Interviewer: How does a nanobody grip a site that mixes greasy and aromatic side chains with charges of both signs? The target is a citrate-binding protein-like sequence from the PACMAD clade, possibly a single domain: SLSLSLSLSLSTSKQRVYSSGVWQFEGYGYIPCGTSGASVMQIFGAAEHATTLMLHVYGGRLTYYHDVAAAGVVDAAIYDRWFRLNVIHDVAASNVTVFVDGERRLTAPGRGGDSHYFKFGVYGQSRNGMSYRMESRWRDVKVFTKCST

The starting nanobody is: QVQLVESGGGLVQPGGSLRLSCVASGFGNFRFSGFDFGWFRQAPGKEREGLSLIKNGKGEYTSYSDSVKGRFTISRDNAKNTVYLQMNSLKPEDTAVYYCVAERSRKGILKEYWGQGTQVTVSS

Predicted structure:
């Protein structure tokens, strides 16, 4: 028999669209073992309708886009535990910094564009090689920005 | 339809060098400069291995696997729609089929396009 699981995707916080400033996503994520080939968190918005950041899961590794090389591995063992994720986007400096459990794990450049927002959930990235069940869980999600003076 | 054609593979002695090229075409409404590119390889009996990544634009962000860091250099020439992999200090364990991959996100989904591959053989 065939066992099918529902894919779960959580909505984005579209009220937090930004075009400038320094913005931070904070959330606690949980990715069950077996989820692979999925994007779990993004900064949507860059030149030509691309993304500024994508965090993917491949075989228990949390990665920068498809980059499974050591420099692209944000966390080597993300499955089956709650982790705290912080992502800071400085639009003017064109810089994105990713923290897992309070440790800085990635610094990457921004990619332009005139509007951005944070997304989280589950987005399948390839039909070939994707797990048949994809799930992420998120709690205590917050979006911060610096107050202007 | 995005198409990628690799070239520059062949037989080389250990310690030698090769430069792989990946010529891309078929972008429709997109520009070559809007794509990320990477190189992967697959040796007989082994899983496919990601080697290097170069981000869109002028390629300010590059990344390398530990197995090739310091020996291989990825670059792009947007005027020629071409990505390169300069491979120095080649070893027998570098023997594999090398694939060029183009990637671009759209609406939160990363789309991948693969070349057919070029054989690199490092042997005395």

Designer: All structures and outcomes here are computed predictions and may not reflect real binding. Numbering is sequential along each chain, and each variant is built from and compared with the incumbent, the best design so far.

Interviewer: What does R104->Y do in the binder's CDR3?

Designer: The start has no reliable placement on the target, so R104 has no assignable partners. The variant underperforms in silico and is also unplaced, leaving the cause unclear.

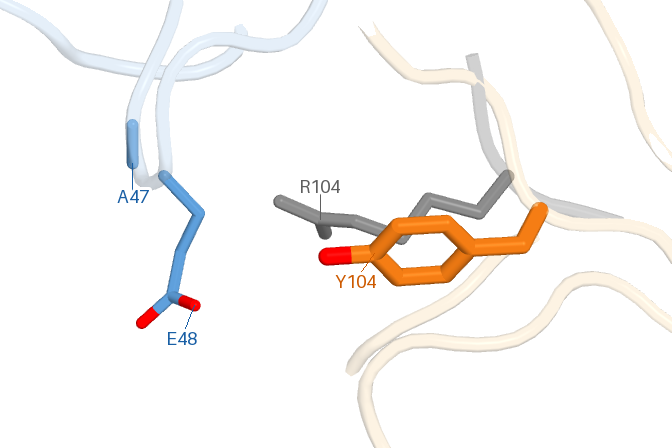
R104->Y, with the old side chain gray, the new one orange, and target A47 and E48 blue. Here and below, any dashes link polar atoms that lie close in one sampled model; the description keeps to bonds found in a majority of the models.

Interviewer: And S105->R next door?

Designer: The serine's partners are likewise unknown. Arginine is predicted to diminish binding, with no trustworthy contacts to say why.

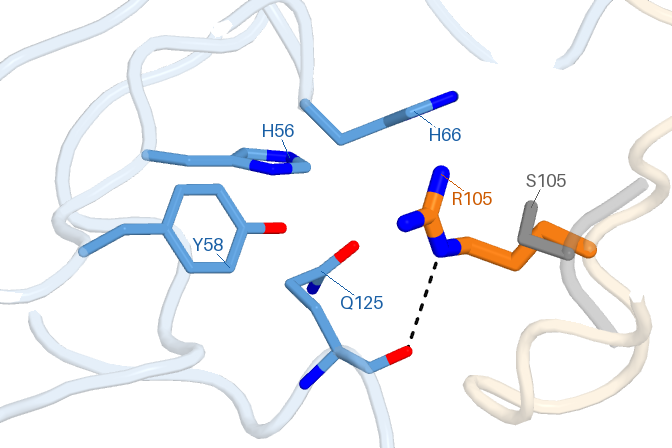
S105->R with target H56, Y58, H66 and Q125, the old binder overlaid on the new pose.

Interviewer: What about reversing a CDR3 charge with E103->R?

Designer: That underperforms the start in silico, and the docking remains uncertain.

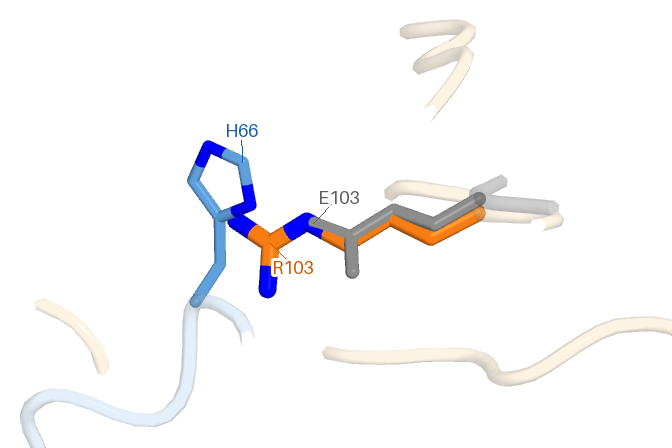
E103->R with target H66.

Interviewer: Suppose Y61->S in CDR2 comes with L110->W in CDR3?

Designer: Neither original residue has dependable contacts. The pair is predicted to destabilize the complex, which stays unresolved, and neither change can be blamed alone.

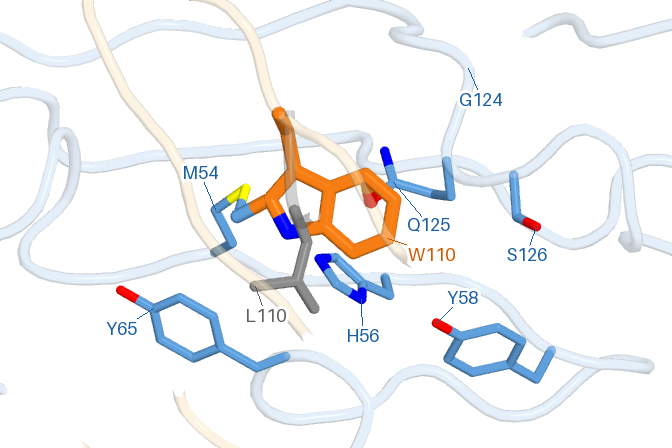
L110->W with target residues including M54, H56, Y65 and Q125.

Interviewer: How does K107->T in CDR3 fare?

Designer: The lysine cannot be placed either. Threonine underperforms in silico for no visible reason, so the start remains the incumbent.

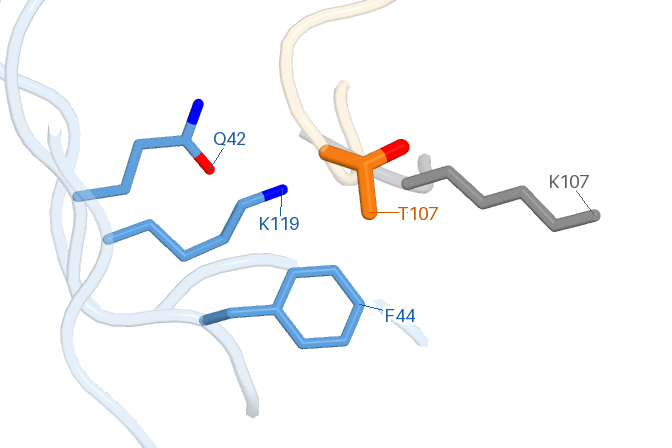
K107->T with target Q42, F44 and K119.

Interviewer: And the adjacent R106->V?

Designer: R106 also lacks known partners. This variant outperforms the start in silico and becomes the incumbent. The binder now has a defined pose, yet V106 makes no consistent target contact. A small, branched, uncharged residue may favor a suitable loop shape, but the contacts don't establish that.

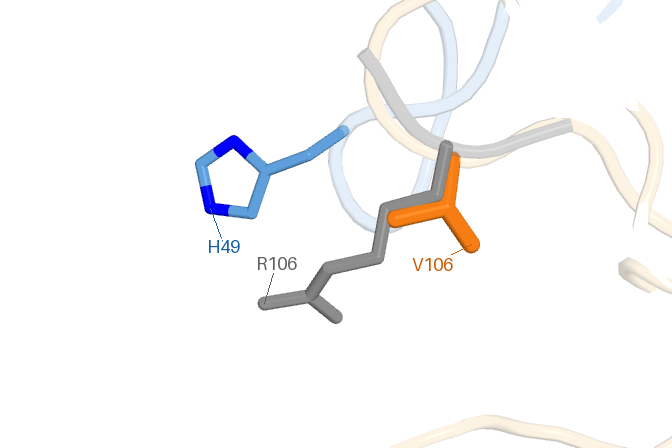
R106->V with target H49.

Interviewer: What happens with I109->Y in the same loop?

Designer: I109 grazes target M54, G124, Q125 and S126. Predicted binding is essentially unchanged, so isoleucine stays. Tyrosine only brushes much the same patch, suggesting that the extra bulk finds little to hold.

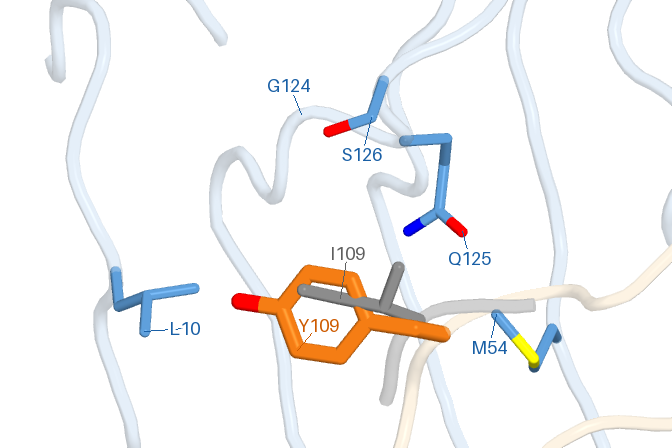
I109->Y with target L10, M54, G124, Q125 and S126.

Interviewer: What about G108->R?

Designer: The backbone of G108 hydrogen-bonds to target Q42 and Q125. Arginine is predicted to destabilize the complex severely, and the binder loses its defined placement. Glycine probably permits a close approach or a backbone turn that a large side chain prevents.

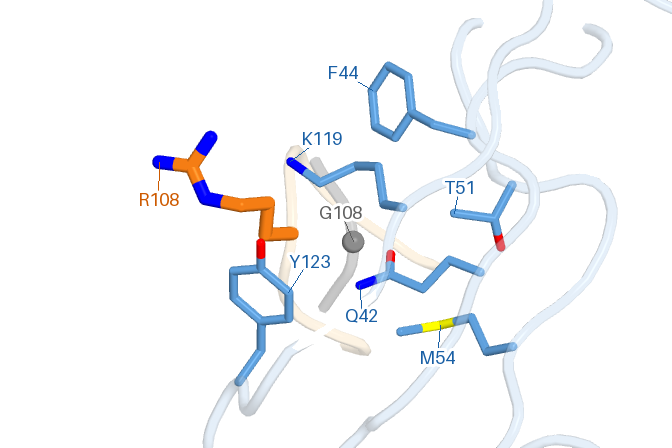
G108->R with target residues including Q42, F44, T51 and M54.

Interviewer: Back in CDR2, what does Y61->A do?

Designer: Y61 rests against target Y64 and P109, and hydrogen-bonds to D67 and the backbone of A71. Alanine is predicted to diminish binding. No reliable pose remains, plausibly because a methyl group replaces neither the ring's surface nor its hydroxyl.

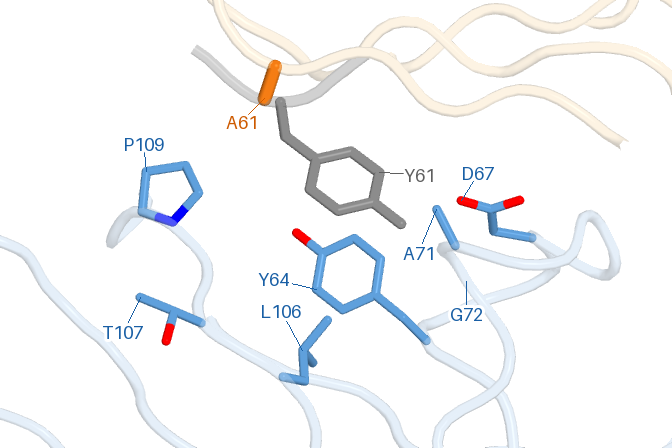
Y61->A with target residues including Y64, D67, A71 and P109.

Interviewer: And K55->Y, also in CDR2?

Designer: K55 lies against target Y64 and Y65, close to the positive charge of target R111. The change is predicted to boost binding and is carried forward. Y55 packs against target Y64 and P109 and hydrogen-bonds to D67, so it likely helps by replacing a repelled charge with a neutral packing surface.

Elsewhere, binder K107 and G108 gain backbone hydrogen bonds to target H49 and T51, and binder S63 bonds to target A71. Binder Y61 gives up target Y64 and D67, and binder E103 loses a salt bridge to target R127.

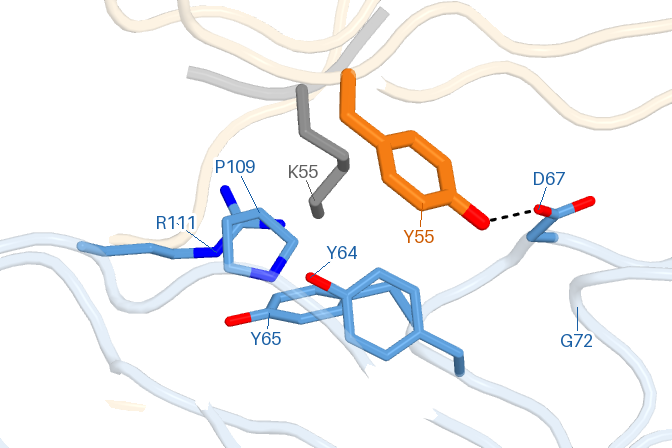
K55->Y with target residues including Y64, Y65, D67, P109 and R111.

Interviewer: How does I109->Y behave on this incumbent?

Designer: Isoleucine still skims target M54 and G124 through S126. The variant comes out about level in silico and is not kept. Tyrosine now settles against target Q125 and binder S105 against target T51, but binder E112 loses its packing with target H66, so the shifts may cancel.

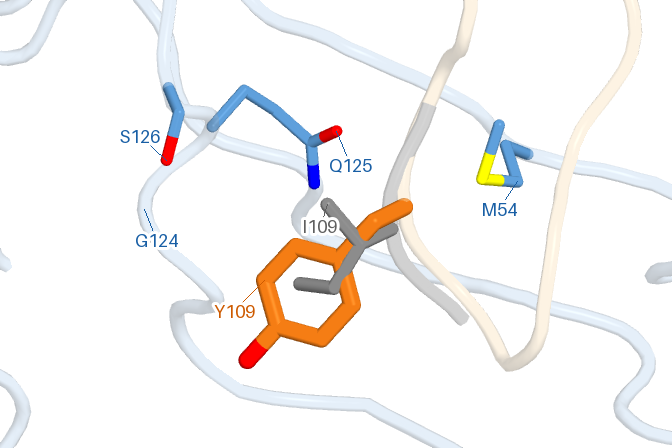
I109->Y with target M54, G124, Q125 and S126.

Interviewer: What about Y61->W?

Designer: In this incumbent, Y61 sits against target A108 and P109. Tryptophan leaves predicted binding about the same, and tyrosine stays. The larger ring also reaches target T107, while the bond from binder S63 to target A71 disappears. Given the alanine result, an aromatic ring seems useful here, with no evident reward for a bigger one.

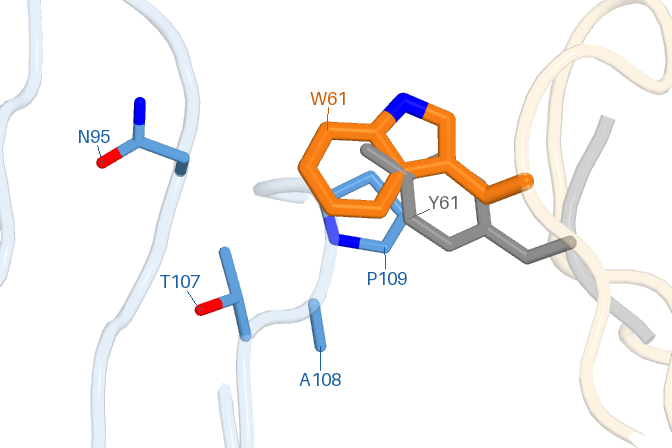
Y61->W with target N95, T107, A108 and P109.

Interviewer: What does L53->R do in CDR2?

Designer: L53 leans on the target's acidic D67. Arginine is predicted to stabilize the complex and joins the incumbent. It forms a salt bridge with D67 and packs against target Y64. Pairing that acid with a positive charge probably outweighs the costs: R53 is near target R111, binder E103 is now near target D67, and binder S63, K107 and G108 lose hydrogen bonds.

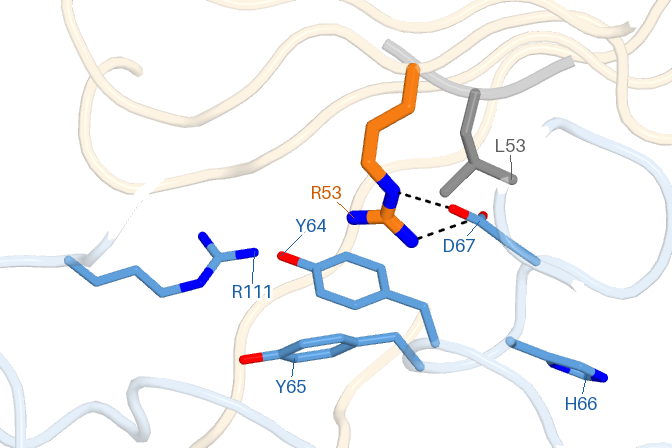
L53->R with target Y64, Y65, H66, D67 and R111.

Interviewer: And D36->E in CDR1?

Designer: D36 forms a salt bridge with target R111. Glutamate underperforms in silico, although it keeps the bridge and adds packing and a hydrogen bond to target Y64. Neighbors rearrange, with binder N56 trading its bond to target R111 for one to the backbone of G110, but the contacts don't clearly explain the decline.

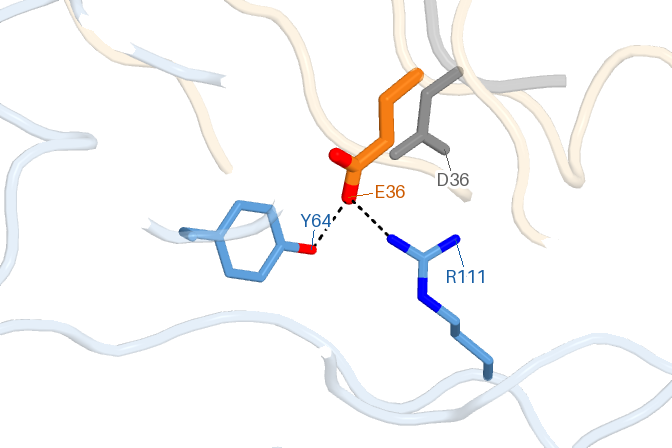
D36->E with target Y64 and R111.

Interviewer: Suppose R53->L is combined with L110->I?

Designer: R53 contacts target D67 and Y64, while L110 nestles against target M54, H56 and Y65 and bonds through its backbone to Q125. The pair is predicted to diminish binding sharply. L53 finds no lasting partner, I110 keeps leucine's contacts and adds target H66, and binder G108 loses its bond to target Q42. Removing the salt bridge may contribute, as may isoleucine's branching near the backbone, but their shares cannot be separated.

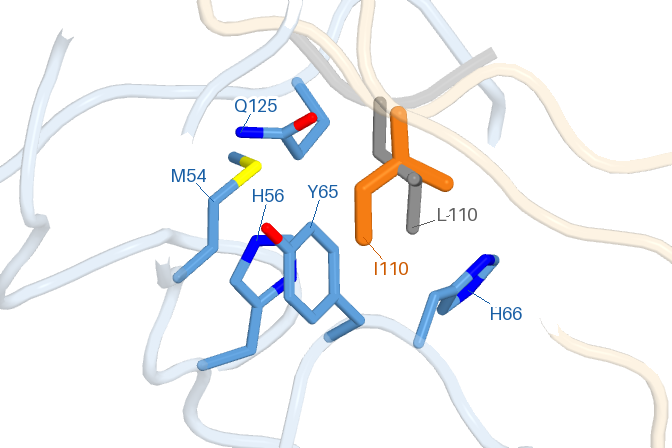
L110->I with target M54, H56, Y65, H66 and Q125.

Interviewer: What about R31->N in CDR1 together with Y55->I?

Designer: R31 makes a salt bridge with target E48, and Y55 lies against target Y64 and P109. This variant outperforms the incumbent in silico and replaces it. N31 hydrogen-bonds to E48, and I55 keeps the P109 contact. Binder Y61 regains target Y64 and D67, binder R53 exchanges its D67 salt bridge for packing, and binder N56 loses its bond to target R111. A smaller neutral residue at 55 may leave room for Y61, though neither change can be credited alone.

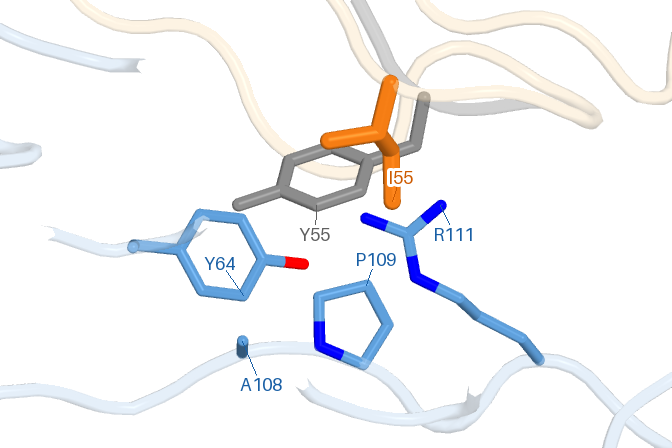
Y55->I with target Y64, A108, P109 and R111.

Interviewer: Which design ranks highest overall?

Designer: That one, which far outperforms the start in silico and has a confidently predicted interface. Relative to the start, it carries R31->N, L53->R, K55->I and R106->V.

Its sequence is: QVQLVESGGGLVQPGGSLRLSCVASGFGNFNFSGFDFGWFRQAPGKEREGLSRIINGKGEYTSYSDSVKGRFTISRDNAKNTVYLQMNSLKPEDTAVYYCVAERSVKGILKEYWGQGTQVTVSS

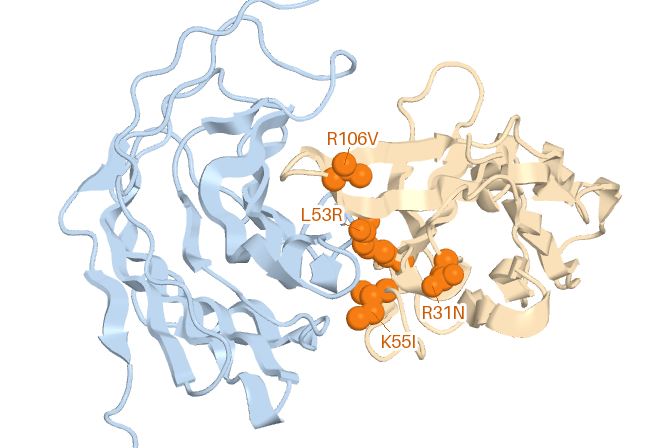
The final complex, with the target pale blue, the binder pale orange, and side chains that differ from the start as orange spheres.

Interviewer: So what does this target want from a binder?

Designer: In CDR3, the predictions favor glycine at 108, its backbone bonded to target Q42 and Q125, and leucine at 110 against target M54, H56 and Y65. Valine is preferred to arginine at 106, apparently for indirect reasons. Around them, binder R104, S105 and E112 make polar contacts with target E48, T51 and H66, respectively.

In CDR2, they favor an aromatic at 61 and a neutral, hydrophobic residue at 55, both against target P109. Arginine is preferred to leucine at 53, beside target D67, although its salt bridge does not persist. In CDR1, a short acid at 36 pairs with target R111, and a hydrogen-bond donor at 31 meets target E48. The framework contributes too, with F40 against target V68 and S63 bonded to target D67.

The predictions argue against arginine at binder positions 103, 105 and especially 108, tyrosine at 104 and threonine at 107, though all but the 108 result come from a start with no reliable pose. They also disfavor lysine at 55, removing the ring at 61 and lengthening the acid at 36, and they show no benefit from extra bulk at 61 or 109.